The starting design is an 88-residue helical minibinder that rests its second and third helices against an intestinal-like fatty acid-binding protein from Arvicolinae.

Target sequence: MAFDGSWKVNRNENYETFMEKMGINVVKRKLAMHDNLKLTIRQEGNKFIIKESCRFRNIDVVFELGVNFDYTLADGTELKGTWSLEGNKLTAKFTRVDNGKELIDICEVSGDELIQTYIYEGVEAKRFFKRE

Starting binder: SKKAKKLAKKLIKKFNKLAKKLEKLFANPKTSVEKLIQASKDIMDVVEEFMDNVGKEYPKELKKLQKKLMKLVKRAEKRADEEKAANQ

The two are predicted to dock like this:
Amino acid sequence: MAFDGSWKVNRNENYETFMEKMGINVVKRKLAMHDNLKLTIRQEGNKFIIKESCRFRNIDVVFELGVNFDYTLADGTELKGTWSLEGNKLTAKFTRVDNGKELIDICEVSGDELIQTYIYEGVEAKRFFKRE
Amino acid sequence: SKKAKKLAKKLIKKFNKLAKKLEKLFANPKTSVEKLIQASKDIMDVVEEFMDNVGKEYPKELKKLQKKLMKLVKRAEKRADEEKAANQ
């Protein structure tokens, strides 16, 4: 499956500005720019199993396409939404529990590159991963 | 292994030393947020070295270090919030 494998963040675009728009504290923002995030992804039909590891935490994430998914960001922000897949593009439309605002998370694979795009309140950020 | 156990002990000791240094920085009201961030980065580097070299053998200890790191970061965040409020 196109997402399967291990991915390590290589660079970011506009990520600190996005975190600031999300209301993330300056301390967490500066440290998160160096989080060394790794994703280990396995797709089993409509089920995704993702091991997220970084300097702050290691967590296992499991979701099914079209099924309600709850996620807590590293800063404690709670999200509710669903993932959908079209081609090699995963899209989630999350609602923040604390304020009801929408966060869009797009994860797209092209060969040995995985691009995570975040869109929140008019701010777009990208995190670029290399296949390991 | 004996080698991995020795390294794990060394890194936990280094973590505790750096955490103690950060505690002293917290106790000084004149410490800048930038100094707190840098001290936190030094601790993060030790956690990464632990994770990369002995994390598979000592997953409970890694989790403890990560939790302690996050508590220290939270204290630095509180300090940054207090500084922002004082400057308004």

The binder's I37, S40, K41, V73 and A76 gather around a helical stretch of the target bearing V27 and L31, while its M44 reaches from L31 to the target's R55–F56 loop. Polar contacts flank this greasy center. On one side, the binder's E48 and Q66 engage that loop and its neighbors; on the other, its E77 and D81 meet the target's N25.

Every structure and binding effect described here is predicted by computer, not measured in a lab. Each mutant is built on the best design so far, the incumbent, and compared with it.

The first mutant is K56E/Q66R/K74A. Neither lysine has a steady target contact, while Q66 hydrogen-bonds to the backbone of the target's C54 and lies against F56 and R57. The ranking holds about level, so the starting design stays. R66 adds hydrogen bonds to the target's N58 and R55 backbone, but the binder's M51 leaves C54. Extra contacts need not mean a net gain.

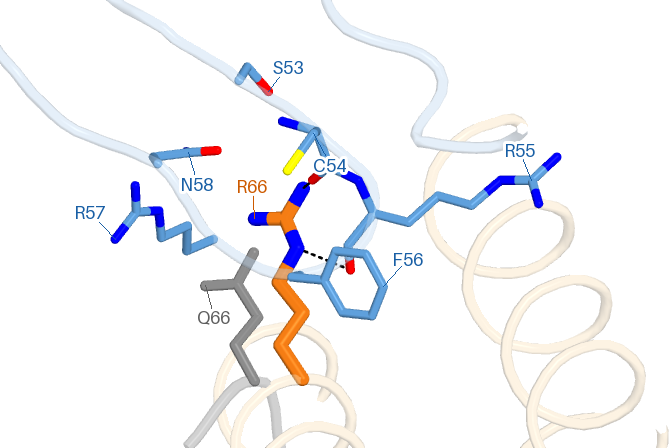
Q66R beside target residues 53–58, with the old side chain gray, the new one orange and the target's residues blue. Each close-up shows one of several predicted models, with close polar atoms joined by dashes; the text follows the consensus of the predictions, so the two can differ.

Next comes V47F/E48N/Q66M. V47 grazes the target's R55, E48 forms a salt bridge with R55 and a hydrogen bond with N36, and Q66 holds the C54 backbone. This mutant ranks far worse, with no reliable pose. Asparagine may be too short, methionine lacks glutamine's polar tip, and phenylalanine may crowd the loop.

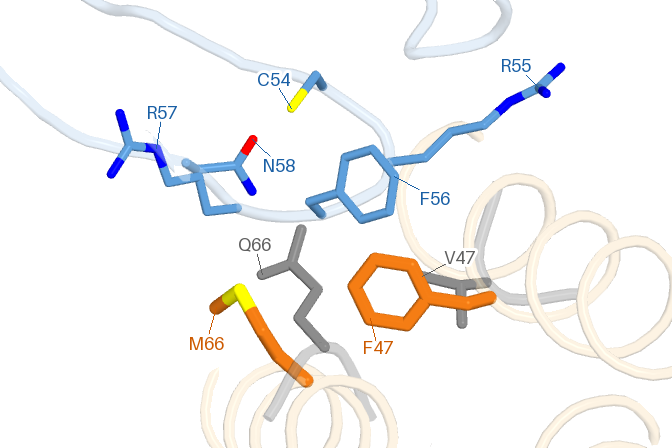
Q66M and V47F near the target's C54, R55 and F56, overlaid on the incumbent's pose.

E48Q/Q66R/E83V changes the same two polar anchors, plus a glutamate with no steady target contact. It ranks better and becomes the incumbent. Q48 gives up the salt bridge but hydrogen-bonds to the target's N36 and R55, and R66 keeps the C54 bond while reaching N58. The binder's K41 and M44 also pick up the target's H34. Arginine's length and hydrogen-bond donors plausibly suit this edge, though its earlier appearance brought no net gain and it cannot take sole credit.

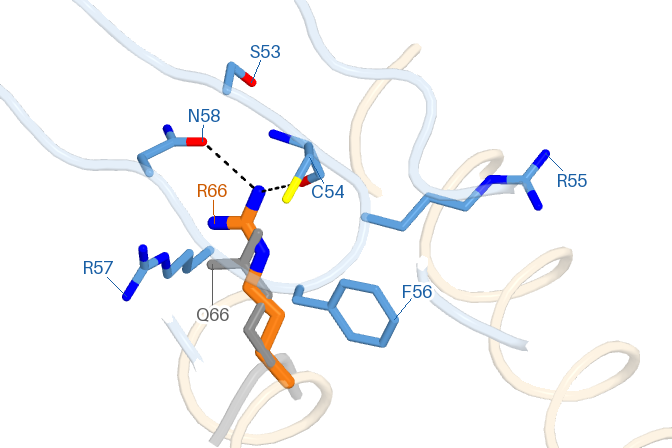
Q66R alongside the target's C54, F56, R57 and N58.

In R66M/V73E/A80P, the residues replaced are the arginine bonded to the target's C54 and N58, a valine resting on L31, and an alanine skimming N25, V26 and V27. Predicted affinity falls sharply, and the model cannot place the binder with confidence. Each mutation is suspect: methionine removes hydrogen bonds, glutamate puts charge against a leucine, and proline tends to break helices.

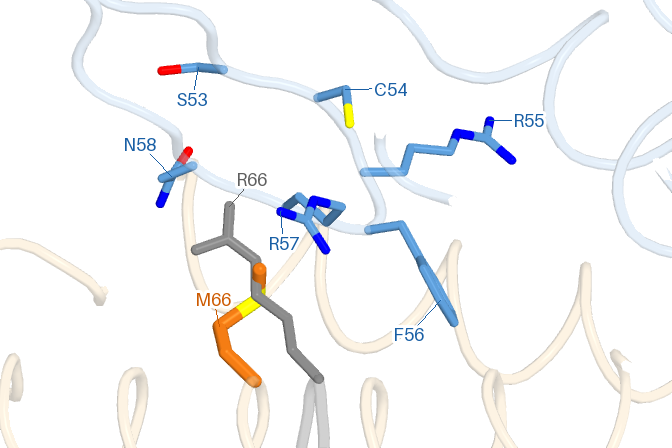
R66M next to target residues 53–58.

K41Y/R66H/A80Y brings in aromatic rings. K41 lies against the target's L31 and H34, R66 spans C54 to N58, and A80 just brushes the V26 region. The mutant ranks much worse and has no dependable pose. Histidine probably cannot match arginine's reach, and the tyrosines may be too bulky.

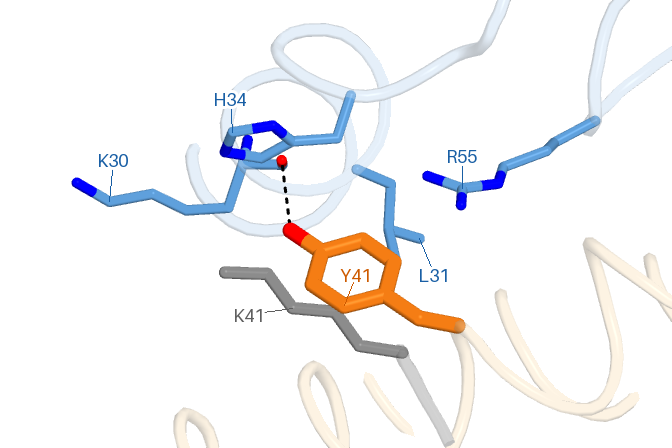
K41Y among the target's K30, L31, H34 and R55.

With Q48M/R66Q/A80K, the changes fall on Q48's hydrogen bonds to the target's N36 and R55, R66's to C54 and N58, and the lightly touching A80. The ranking drops a long way, leaving the binding mode uncertain. Glutamine at 66 allowed a pose in the starting design, so suspicion leans toward the loss of polarity at 48 or a lysine near the target's positive K28.

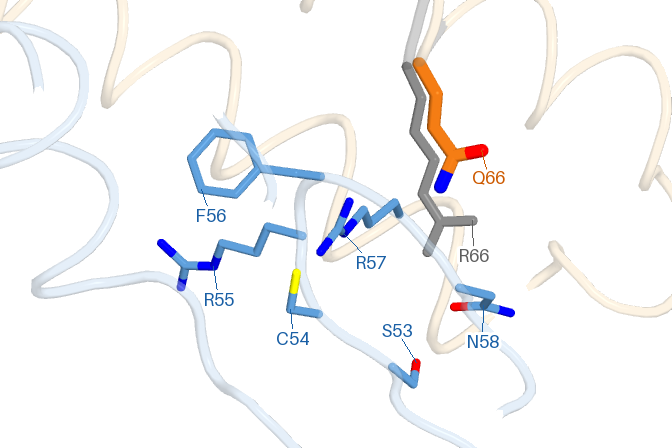
R66Q near the target's C54 and N58, superimposed on the incumbent's pose.

L69W/E77L/D81Y concentrates on the third helix. L69 touches the target's F56, E77 forms a salt bridge with K28, and both E77 and D81 hydrogen-bond with N25. It ranks far worse, and no convincing complex emerges. Removing both acids likely strips this flank of its polar complement, and tryptophan may not fit beside F56.

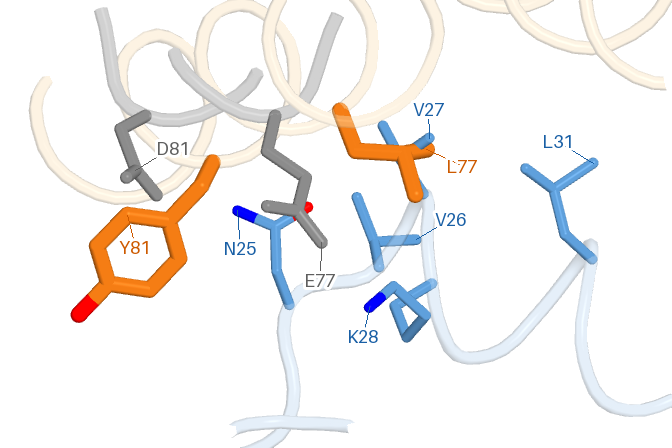
E77L and D81Y by the target's N25, V27 and K28, drawn on the incumbent's pose.

K41S/M44N/A80H alters the lysine lying on the target's L31 and H34, the methionine linking those residues to R55 and F56, and the marginal A80. A steep fall in predicted affinity follows, without a trustworthy pose. A short, polar asparagine seems a poor filler for the space between L31 and F56, though the other mutations may contribute.

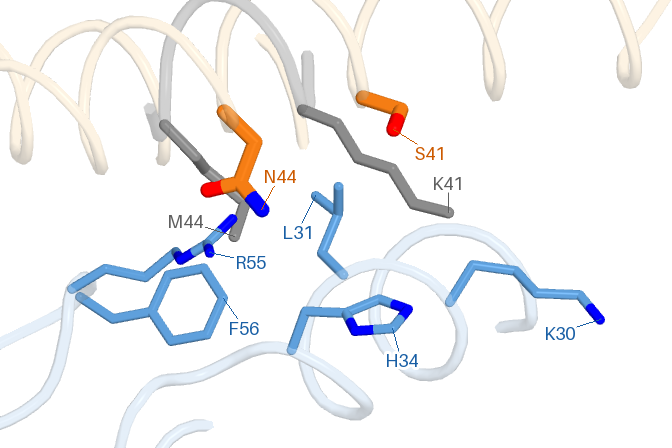
M44N and K41S facing the target's L31, H34, R55 and F56.

Then comes R66K/V73L/E77K. R66 bonds to the target's C54 and N58, V73 sits on L31, and E77 pairs with K28. This one ranks much worse, its placement unresolved. The charge reversal at 77 could turn attraction to K28 into repulsion, and even the two conservative swaps alter shape and reach.

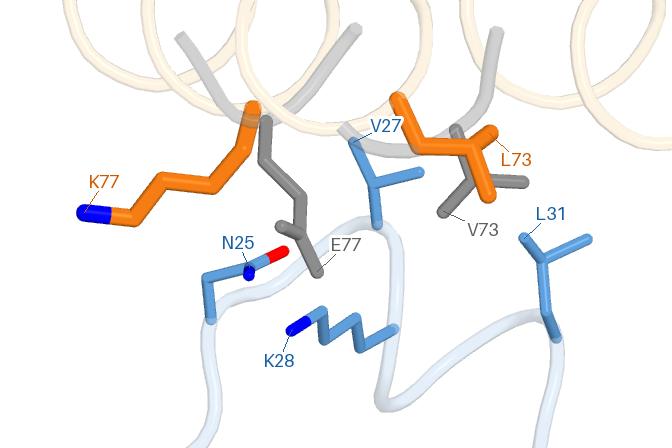
E77K and V73L with the target's N25, V27, K28 and L31.

I37M/K41D/Q48W runs along the second helix, where I37 meets the target's V27 and K30, K41 covers L31 and H34, and Q48 bonds to N36 and R55. The result ranks far below the incumbent and yields no firm pose. Aspartate lacks lysine's long nonpolar stem, and tryptophan is unlikely to reproduce glutamine's hydrogen bonds.

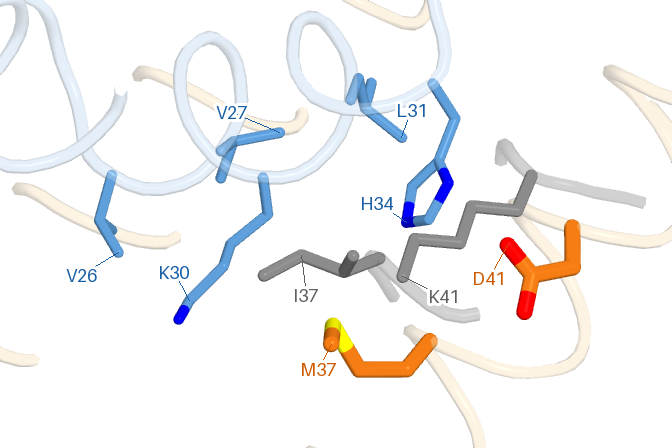
I37M and K41D near the target's V27, K30, L31 and H34, laid over the incumbent's pose.

In S40A/M44L/K74A, S40 starts out against the target's L31, M44 touches L31, H34, R55 and F56, and K74 has no steady partner. Predicted affinity rises, and all three mutations carry forward. A40 still meets L31, and L44 keeps methionine's partners except H34. The binder's R66 gains a bond to the R55 backbone, while its K41 and M70 lose H34 and F56, respectively. Alanine may be a better neighbor for leucine than serine is, and it favors helices, but no mutant tests it alone.

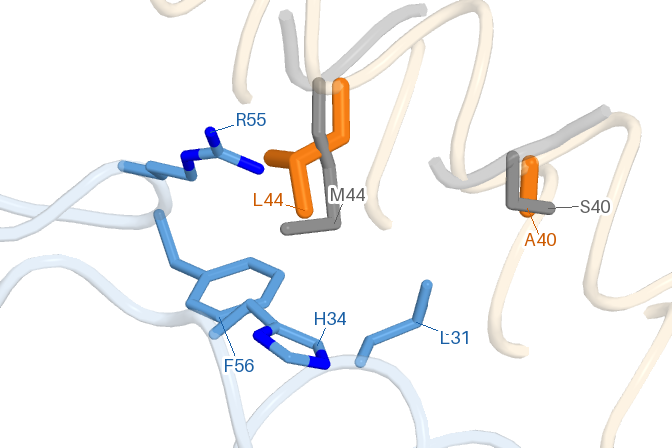
M44L and S40A against the target's L31, H34, R55 and F56.

L44F/D45N/E77D changes the leucine between the target's L31 and F56, along with two acids: D45, paired with the target's R55, and E77, paired with K28. It ranks worse. F44 keeps the same partners, N45 hydrogen-bonds to R55, and the shorter D77 turns to the backbone of V26, V27 and K28. Both salt bridges vanish, as does D81's bond to the target's N25, which may outweigh new packing by the binder's M70 and V73.

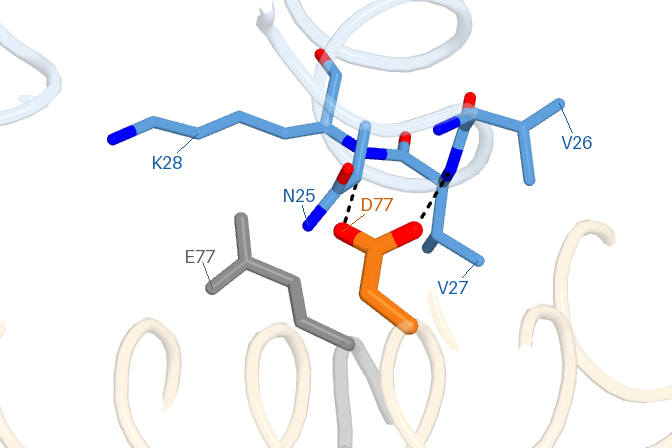
E77D beside the target's N25, V26, V27 and K28.

F26L/L44M/G55A replaces the binder's F26 and G55, neither in steady contact with the target, and L44, which touches the target's L31, R55 and F56. The mutant ranks better and takes over as incumbent. The restored methionine reaches H34 and D35 as well, and the binder's M70 returns to F56, though R66 loses its bond to the R55 backbone. Leucine and methionine have now each featured in an improvement, so the gain could also come from within the binder, where alanine should steady a helix more than glycine.

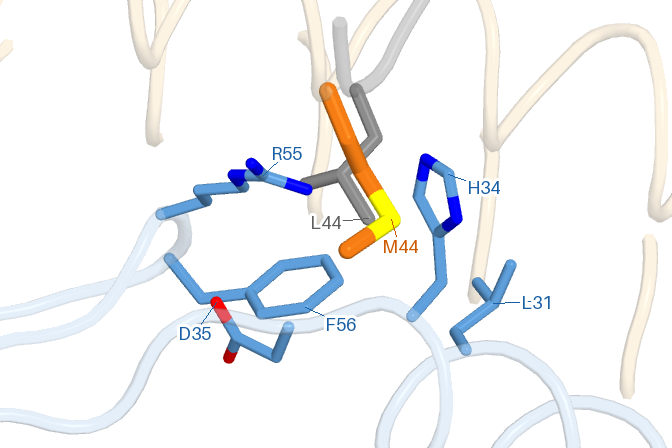
L44M amid the target's L31, H34, D35, R55 and F56.

K41S/M51L/A80Y acts on K41, which leans on the target's H34, M51, which lies across C54 and R55, and A80, barely in reach of V26. Predicted affinity falls heavily. Y80 does settle against V26, but S41 only grazes L31, L51 hardly reaches C54 and R55, and the binder's M44 loses H34. Long side chains at 41 and 51 appear to matter more than the added ring.

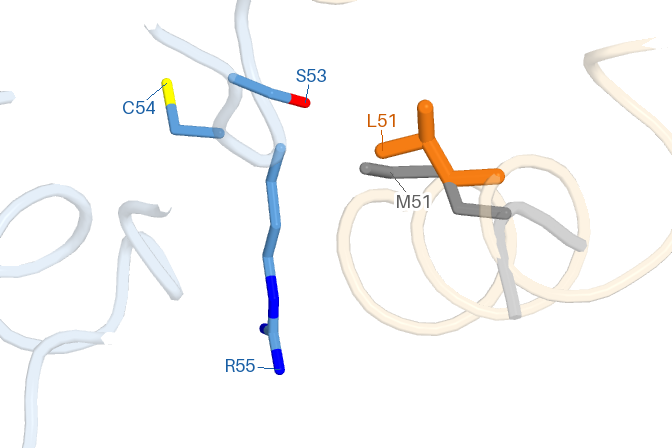
M51L next to the target's S53, C54 and R55.

A40S/Q48E/R66Q restores three starting residues. Beforehand, A40 touches the target's L31, Q48 hydrogen-bonds to R55, and R66 bonds to C54 and N58. The reversion ranks far worse. Yet S40 and Q66 keep the same partners, and E48 regains its salt bridge and its bond to N36. The contacts do not explain the drop, which supports the three incumbent residues only as a group.

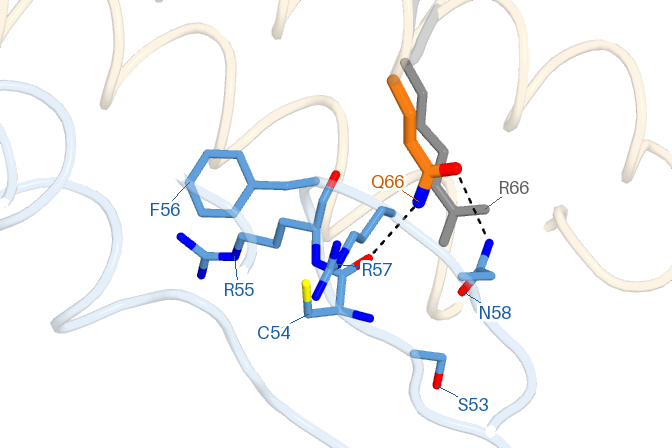
R66Q with the target's C54, F56, R57 and N58.

V33N/I37V/M51D replaces a valine skimming the target's V26 and V27, the isoleucine on V27 and K30, and the methionine on C54 and R55. The mutant ranks much worse. N33 barely meets V26, V37 keeps isoleucine's partners, and D51 has no steady contact despite the nearby positive R55. Lost nonpolar coverage is the likely cost.

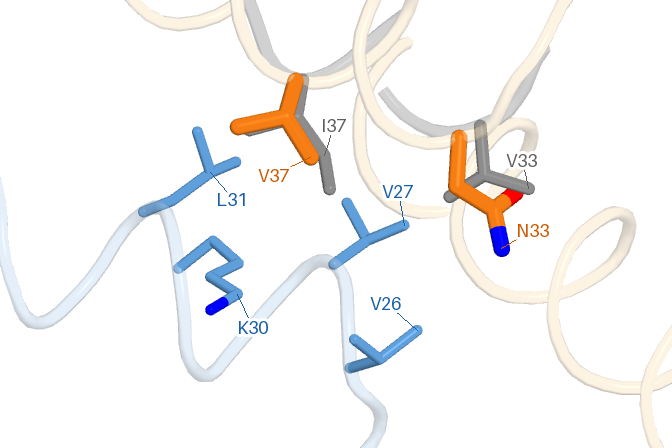
I37V and V33N near the target's V26, V27, K30 and L31.

The best design overall is the incumbent produced by F26L/L44M/G55A. It ranks far better than the start, has a confidently predicted interface, and carries F26L/S40A/E48Q/G55A/Q66R/K74A/E83V.

Final binder: SKKAKKLAKKLIKKFNKLAKKLEKLLANPKTSVEKLIQAAKDIMDVVQEFMDNVAKEYPKELKKLRKKLMKLVARAEKRADEVKAANQ

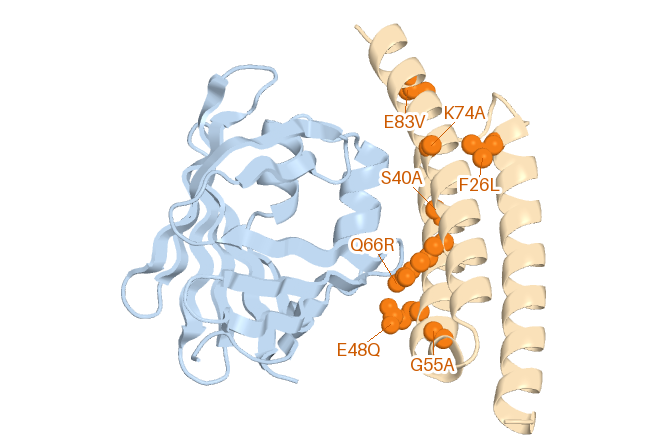
The final complex, with the target pale blue, the binder pale orange and side chains that differ from the start as orange spheres.

The predictions favor a binder that covers the target's V27, L31 and F56 with nonpolar side chains: I37 and A76 on V27, A40 and V73 on L31, L69 and M70 on F56, and methionine or leucine at 44 bridging L31 and F56. Long side chains are preferred at binder positions 41 and 51, with lysine reaching the target's H34 and methionine reaching C54 and R55.

Around that center, the favored pattern is polar. The binder's D45 and Q48 engage the target's R55, its R66 bonds to C54 and N58, and its E77 and D81 hold N25, with E77 also pairing with K28. Mutations were always tested in groups, so the warnings are tentative: avoid polar or charged residues in the center, shorter side chains at 41 and 51, nonpolar ones at 48 and 66, larger residues or proline at 80, and loss of the acids facing the target's K28 and R55 from positions 77 and 45.